The target was a phosphoesterase from Serpentinicella, shown here as a sequence that may be only one domain of the protein. Enzymes of this broad class cut phosphate ester bonds.

The target's sequence, numbered from its first residue: MRIGILGDSHEQVKDIDRCIKKLNNVNIIIHTGDMLKDALYITRKHNIPVIGVRGNCDPYNAGEEEILYTANNYNILICHGHNYGVKSSLKMILHRGKNANAHIIVFGHTHIPYYEQVDSIHLLNPGSLAFPRGFSKKSVAIIEINERISIKHIEV

The site lay on a face built from three kinds of structure. One helix supplied Leu90, Lys91 and Leu94. Strands supplied the run from Tyr114 to Val118, together with His122, Ser139, Ile149 and the stretch from Ile151 to Glu155. Loops added Ser89, Ile112, Pro113, Gly134, Ser136, Lys137 and Arg148. It was therefore a mixed surface, with greasy and aromatic patches beside charged groups and exposed strand backbone.

The binder was a nanobody, a single antibody domain that reaches its target mainly through three loops, CDR1, CDR2 and CDR3. Its residues are numbered sequentially along the chain, not by an antibody scheme.

The starting nanobody: EVQLVESGGGLVQPGGSLRLSCAASGFTFSSKTMSWVRQAPGKGLEWVSYIIADGFYTNYADSVKGRFTISRDNSKNTLYLQMNSLRAEDTASYYCARYSFVDRTFDVWGQGTLVTVSS

In silico complex, binder last:
């Protein structure tokens, strides 16, 4: 199973369309917020199922802030991360993931790509599709779930 | 046993280049952020660079930007530092270290390899 991961796309449809070409043969896309409406755009234009959450730039009454999604017996906690202070520390989001029995935590907000496995939990930030920070590149990520979990970033 | 072993240090003239290597064992190298940290003689530790687990994102101290390149080969469990346009102030012991963003600490260190930049 292949899962495409992107976020912080901020209504940049050209970047969105380009990244879909890079996300070959994905079964589903996870969008980490900013902006949730971009998830709807992907579903409409590219006919790919998308799970999206609300980020800090989204209307406060749009969608859910957090989703626990199960794929092939792996629990994936999906959030934007702004409510967990991810720009300052990952301790709160890791604690939340442990309490949710997550195997994978997917978040955004920092606009900087990140991946690490901590206490058997995979922590993943796809970076920003539209407006990277810290001299990073426009990026997305792929999660592959087969016998094991593998994660990589892709430049857009 | 978790180990990091650096190599590739030596004497080089100003403007020269060196490539440092760090062999990792005893942990899942491909799931961890790796760093280079240096210590000039009689000075404190100075962070040089880090690279995230899949190698996609790197960051550098301002003092080395544009001159040093961090990289990793996860199939060989090896971290690299390519050092170009070396200056006398780059003279230091260079340490390979494993970094945790969750704890904001370096939890595993190598023994260091000495780089001397001198005429």
């Amino acid at each position: 199973m292949r899962i495409g991961i992107l976020g912080d796309s901020h209504e940049q449809v050209k970047d969105i369309d380009r990244c879909i070409k890079k996300l070959n043969n994905v079964n589903i896309i996870i969008h980490t917020g900013d902006m949730l409406k971009d998830a709807l755009y992907i579903t409409r234009k590219h006919n790919i199922p998308v799970i999206g959450v609300r980020g800090n730039c989204d209307p406060y009454n749009a969608g859910e802030e957090e989703i626990l999604y199960t794929a092939n017996n792996y629990n994936i906690l999906i959030c934007h991360g702004h409510n967990y202070g991810v720009k300052s520390s990952l301790k709160m989001i890791l604690h939340r993931g442990k309490n949710a029995n997550a195997h994978i935590i997917v978040f955004g907000h920092t606009h900087i790509p990140y991946y690490e496995q901590v206490d058997s939990i995979h922590l993943l930030n796809p970076g920003s599709l539209a407006f990277p920070r810290g001299f990073s590149k426009k990026s997305v990520a792929i999660i592959e779930i087969n016998e094991r979990i593998s994660i990589k970033h892709i430049e857009v | 046993e978790v180990q990091l072993v650096e190599s590739g240090g030596g004497l080089v003239q100003p403007g020269g280049s060196l490539r440092l290597s760090c062999a990792a064992s005893g942990f899942t190298f491909s799931s961890k952020t790796m760093s280079w940290v240096r210590q000039a003689p009689g000075k404190g530790l100075e962070w040089v660079s880090y690279i995230i687990a899949d190698g996609f994102y790197t960051n550098y101290a301002d003092s080395v930007k544009g001159r040093f390149t961090i990289s990793r080969d996860n199939s060989k469990n090896t971290l690299y530092l390519q050092m170009n346009s070396l200056r006398a102030e780059d003279t230091a012991s260079y340490y390979c270290a494993r970094y945790s963003f969750v704890d904001r600490t370096f939890d595993v260190w190598g023994q260091g390899t000495l780089v001397t930049v001198s005429s």

All structures here are computed models, and the effect of each substitution was likewise inferred from a structure predictor's own scoring of the interface, not measured.

In the starting model, CDR1 ran along target Gln117, CDR2 covered the area from Ile112 to Pro113 and across to His153, and CDR3 sat over Tyr114, Leu94 and Val118. This design was the first current lead.

The first mutant, Asp54Glu + Tyr99His, ranked far worse than the current lead. Asp54, in CDR2, had hydrogen-bonded to both the backbone and the side chain of target His153, while Tyr99, in CDR3, made only slight contact with target Glu116. The mutant could not be placed on the target with confidence, so its contacts cannot be read. Glutamate keeps the negative charge but is longer, which may have suited the space beside His153 poorly; the share owed to Tyr99His is unknown.

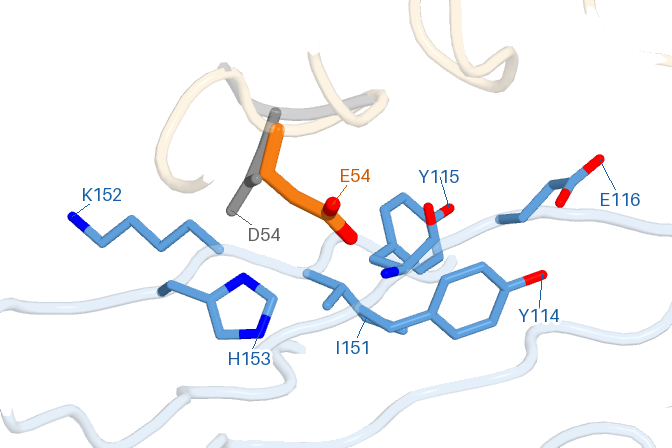
Close-up of Asp54Glu laid onto the earlier design's pose, with the old side chain in gray, the new one in orange and target residues Tyr114, Tyr115, Glu116, Ile151, Lys152 and His153 in blue. Each close-up shows one of several predicted models, with close polar atoms joined by dashes; the description keeps to bonds found in a majority of the models.

Next came Phe101Leu + Arg104Pro, which was predicted to bind worse than the current lead, still the starting design. Both positions are in CDR3. Leu101 kept the contact with target Tyr114 that Phe101 had made, but Pro104 lost the hydrogen bond from the Arg104 side chain to the backbone of target Ser88. Proline has no polar side chain with which to replace it, a plausible part of the loss. New hydrogen bonds from Thr33 to target Glu116 and between the backbones of Ala53 and target Tyr115 did not make up the difference.

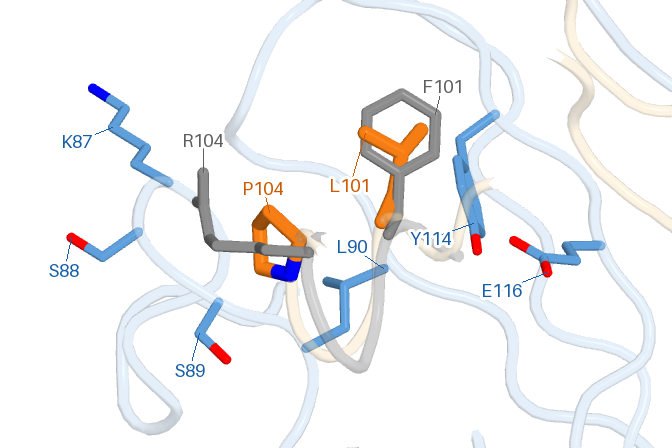
Close-up of Phe101Leu + Arg104Pro, with target residues Lys87, Ser88, Ser89, Leu90, Tyr114 and Glu116.

The mutant Ser100His + Phe101Arg came out behind the current lead in the prediction. Ser100, in CDR3, had only grazed target Glu116, and His100 did no more. Arg101 still lay against target Tyr114 and gained a hydrogen bond from its backbone to Glu116. Elsewhere, Val102 lost its contact with target Leu94. That lost greasy contact may have mattered, but the two substitutions cannot be separated.

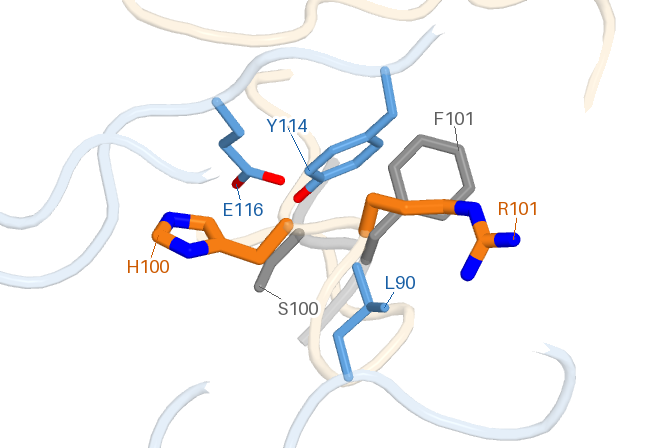
Close-up of Ser100His + Phe101Arg, with target residues Leu90, Tyr114 and Glu116.

With Phe56Leu + Phe101Tyr, affinity was expected to be greatly reduced relative to the current lead. Phe56, in CDR2, had rested against target Pro113, Ser139, His153, Ile154 and Glu155, while Phe101 covered Tyr114. No trustworthy placement of the mutant emerged, so the new contacts are unknown. Leucine is smaller than phenylalanine and lacks its ring, so it may have filled the broad contact at position 56 less well, though Phe101Tyr could also have contributed.

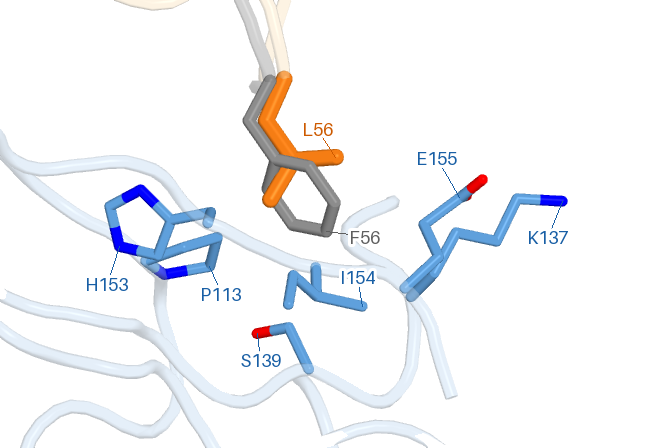
Close-up of Phe56Leu, with target residues Pro113, Lys137, Ser139, His153, Ile154 and Glu155.

Tyr57Phe + Tyr99Asp also ranked far worse than the current lead. Tyr57, in CDR2, had touched target Ile112, Pro113, Gly134 and Ser136, and its side chain had hydrogen-bonded to the backbone of Gly134. Phe57 kept the contacts with Ile112, Pro113 and Ser136 but lost both links to Gly134, as expected for a ring without a hydroxyl. Asp99 brought a negative charge near target Glu116, which may also have hurt. Val102 shifted as well, from Leu94 toward Leu90 and Lys91.

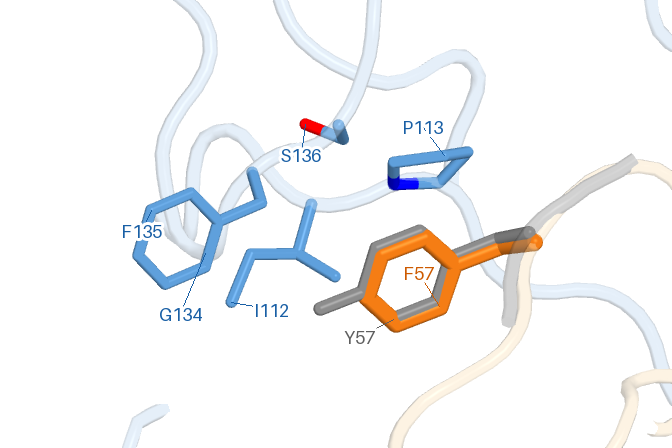
Close-up of Tyr57Phe, with target residues Ile112, Pro113, Gly134, Phe135 and Ser136.

For Ser100Phe alone, predicted binding was essentially unchanged, and the starting design remained the current lead. Phe100 exchanged the slight contact with target Glu116 for a greasy one with Val118. Thr33 gained a hydrogen bond to Glu116, Phe101 reached Leu90, and the backbone of Val102 bonded to Ser89, but Arg104 lost its hydrogen bond to the backbone of Ser88. The gains and the loss may roughly have cancelled.

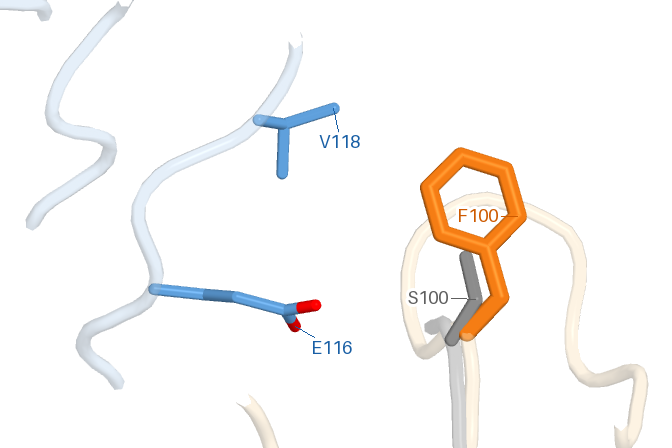
Close-up of Ser100Phe, with target residues Glu116 and Val118.

Ser30Asp + Ser31Trp ranked better than the starting design and became the current lead, with both substitutions carried forward. In CDR1, Ser30 had made only slight contact with target Tyr115; Asp30 formed a salt bridge with Arg148, a natural pairing of opposite charges. Ser31 had offered only a backbone pairing with Gln117. Trp31 kept it, spread over Tyr115, Gln117, His122 and Arg148, and added a side-chain hydrogen bond to the backbone of Ile149. The extra charge pairing and aromatic surface probably helped together, but neither was tested alone.

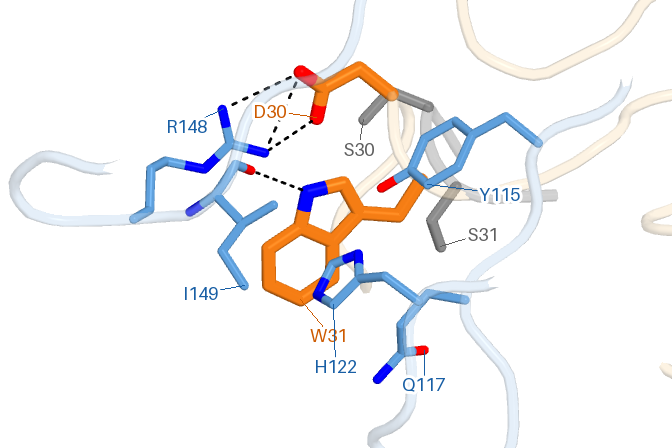
Close-up of Ser30Asp + Ser31Trp, with target residues Tyr115, Gln117, His122, Arg148 and Ile149.

Against this new lead, Ala53Met + Tyr57Pro was predicted to bind far worse. Both residues are in CDR2, where Ala53 lay against target Tyr115 and Tyr57 held Ile112, Pro113, Ser136 and the backbone of Gly134. The model gave no reliable position for the mutant. Proline cannot supply tyrosine's ring or hydroxyl, a likely handicap, while the effect of the larger Met53 cannot be isolated.

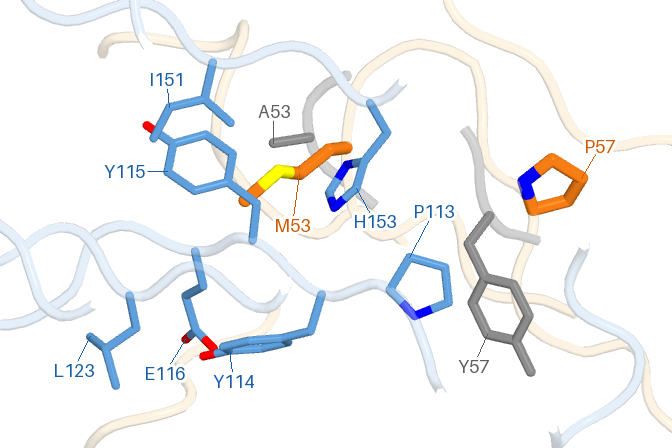
Close-up of Ala53Met + Tyr57Pro laid onto the earlier design's pose, with target residues Pro113, Tyr114, Tyr115, Glu116, Leu123, Ile151 and His153.

Phe56His, tested by itself, was expected to reduce affinity relative to the current lead. His56 still touched target Pro113, Ser139, His153 and Glu155 but no longer reached Ile154. Histidine is smaller and more polar than phenylalanine, so it probably made a poorer greasy contact here.

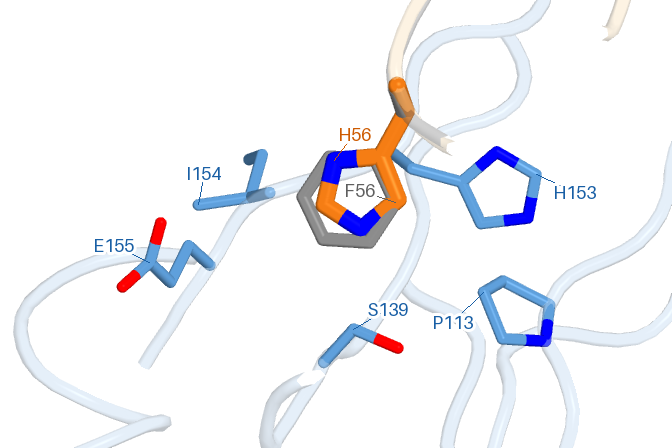
Close-up of Phe56His, with target residues Pro113, Ser139, His153, Ile154 and Glu155.

Trp31Tyr came out ahead of the Ser30Asp + Ser31Trp lead and replaced it, so the design now carried Asp30 and Tyr31. Tyr31 kept all of Trp31's contacts: target Tyr115, Gln117, His122 and Arg148, the backbone pairing with Gln117 and the hydrogen bond to the backbone of Ile149. It also gained a hydrogen bond to Arg148. Tyrosine combines an aromatic ring with a polar hydroxyl, which seems to suit this partly charged spot. Ser100 lost a hydrogen bond to Glu116 without undoing the gain.

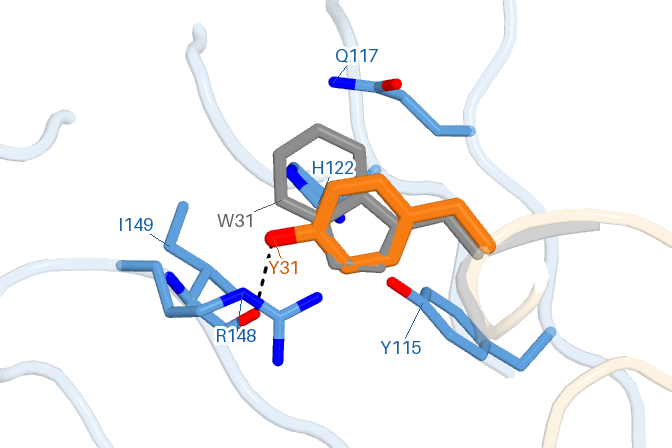
Close-up of Trp31Tyr, with target residues Tyr115, Gln117, His122, Arg148 and Ile149.

The mutant Lys32Arg + Phe101Ser ranked about level with the current lead, which stayed in place. In CDR1, Lys32 had used its side chain to hydrogen-bond to the backbone of target Gln117; Arg32 made only light contact there. In CDR3, Ser101 gave up Phe101's contact with Glu116 but kept Tyr114 and the backbone bond to Glu116, and added a second hydrogen bond to that residue, as a small polar side chain can. Thr33, Ile52 and Val102 also gained contacts, perhaps offsetting the loss at position 32.

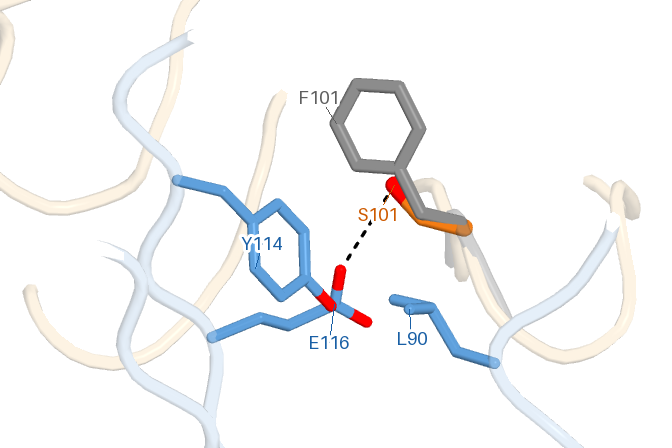
Close-up of Phe101Ser, with target residues Leu90, Tyr114 and Glu116.

Phe56Glu, another single substitution, ranked far worse than the current lead. Of Phe56's five target partners, Glu56 kept only His153, losing Pro113, Ser139, Ile154 and Glu155. A negative charge is a poor replacement for a greasy ring, and the nearby target Glu155 would probably repel it.

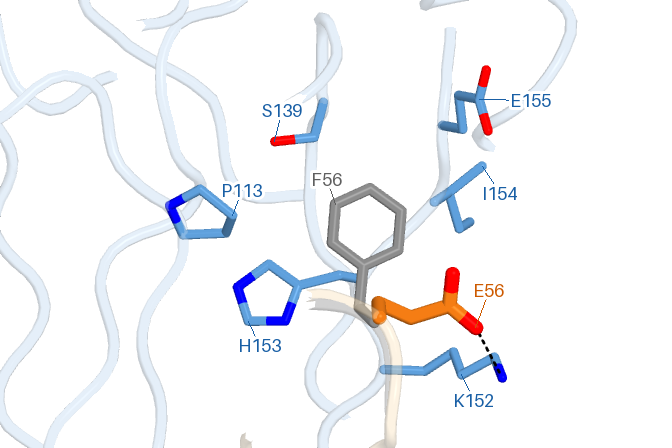
Close-up of Phe56Glu, with target residues Pro113, Ser139, Lys152, His153, Ile154 and Glu155.

With Thr33Ile + Ser100Phe, predicted binding was improved, and this mutant became the current lead, keeping Asp30 and Tyr31. Thr33, in CDR1, had made slight contact with target Tyr115 and Glu116; Ile33 settled against Tyr114 and Glu116. Phe100 again reached Val118. Ile52 regained Tyr114, Ala53 formed a backbone pairing with Tyr115, and Phe101 reached Leu90, while Arg104 lost its bond to Ser88. Added greasy surface is a reasonable explanation. Ser100Phe had been neutral alone in the starting design, but Thr33Ile was not tested separately, so the credit stays shared.

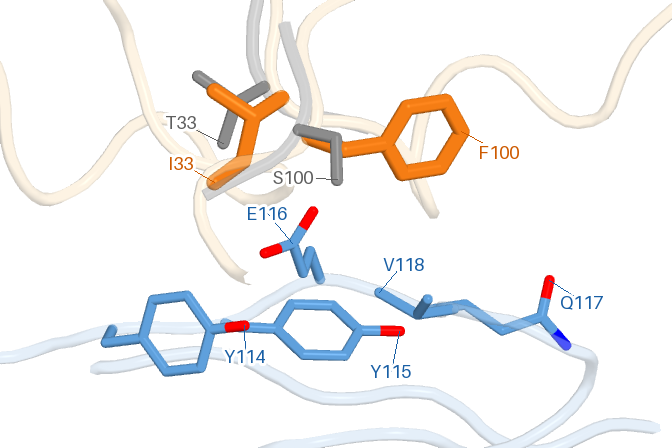
Close-up of Thr33Ile + Ser100Phe, with target residues Tyr114, Tyr115, Glu116, Gln117 and Val118.

Ile52Leu + Phe101Trp was predicted to bind worse than this lead. Leu52 still touched target Tyr114, and Trp101 kept every contact of Phe101, with Leu90, Tyr114 and Glu116. The losses were in neighbors: Ile33 left Tyr114, Ala53 lost its backbone pairing with Tyr115, and Val102 left Leu94. The altered side-chain shapes may have disturbed this packing, but the responsible substitution cannot be identified.

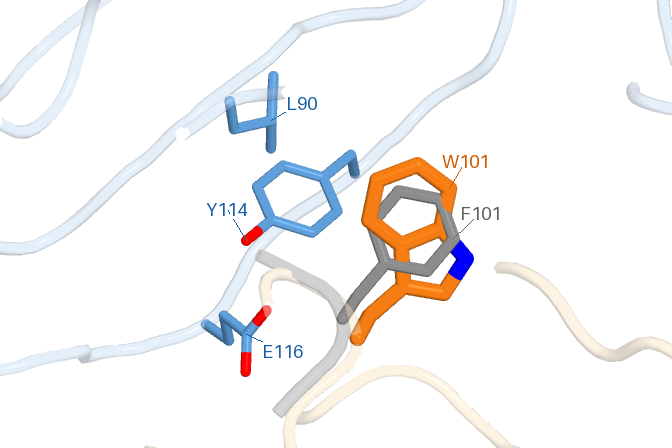
Close-up of Phe101Trp, with target residues Leu90, Tyr114 and Glu116.

Asp54Lys, made alone, ranked far worse than the current lead. Asp54 had lain against target Lys152 and His153 and hydrogen-bonded to His153 through both its backbone and its side chain. The mutant had no dependable placement. Reversing the charge put a positive group where Lys152 already supplies one, so repulsion is a likely cause.

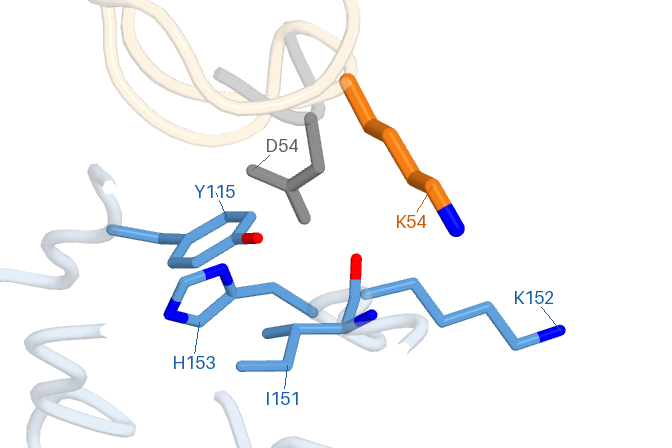
Close-up of Asp54Lys laid onto the earlier design's pose, with target residues Tyr115, Ile151, Lys152 and His153.

The best design overall was therefore the Thr33Ile + Ser100Phe mutant. It differed from the starting nanobody by Ser30Asp, Ser31Tyr, Thr33Ile and Ser100Phe, and ranked far better than it in the prediction.

The final nanobody: EVQLVESGGGLVQPGGSLRLSCAASGFTFDYKIMSWVRQAPGKGLEWVSYIIADGFYTNYADSVKGRFTISRDNSKNTLYLQMNSLRAEDTASYYCARYFFVDRTFDVWGQGTLVTVSS

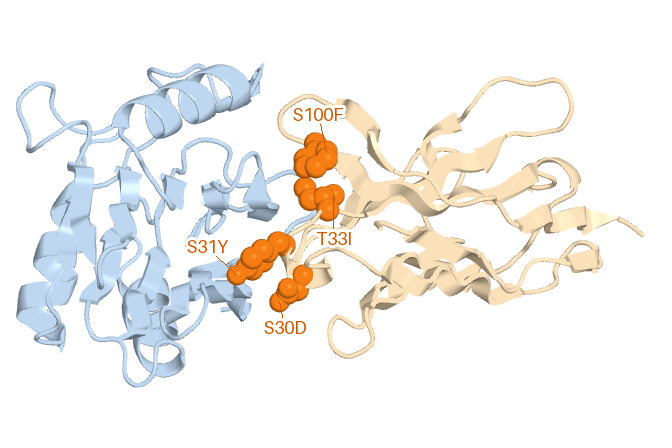
The whole final complex, with the target in pale blue, the binder in pale orange and the side chains that differ from the start as orange spheres.

For this target, the predictions favor a binder that uses all three loops. In CDR1, position 31 wants an aromatic side chain, and tyrosine ranked above tryptophan in a direct comparison, alongside target Gln117, His122, Arg148 and Ile149. An acidic residue at position 30 fits the positive charge of Arg148, although its benefit was seen only together with the change at 31. Lys32 seems less critical, since arginine there, paired with Phe101Ser, cost nothing overall.

CDR2 was the least forgiving region. Position 56 wants phenylalanine against Pro113, Ser139, His153, Ile154 and Glu155: histidine was worse and glutamate far worse, each on its own. Position 54 wants aspartate facing Lys152 and His153. Lysine should be avoided there, and glutamate looks risky, though it was tried only with another change. Tyrosine at 57, with its ring and its bond to the Gly134 backbone, also looks worth keeping; both replacements ranked far worse, but each came with a second substitution.

Greasy side chains at 33 and 100 are favored as a pair, over Tyr114 and Val118, with the contribution of each unresolved. Position 101 is harder to read. Leucine, arginine, tyrosine and tryptophan all appeared in mutants that ranked lower, yet serine appeared in one that held level, and none was tested alone. Phenylalanine is a sensible default there, not a proven requirement. Overall, the predictions favor keeping the CDR2 anchors intact and adding well-matched aromatic, greasy or acidic groups where the starting loops made only slight contact.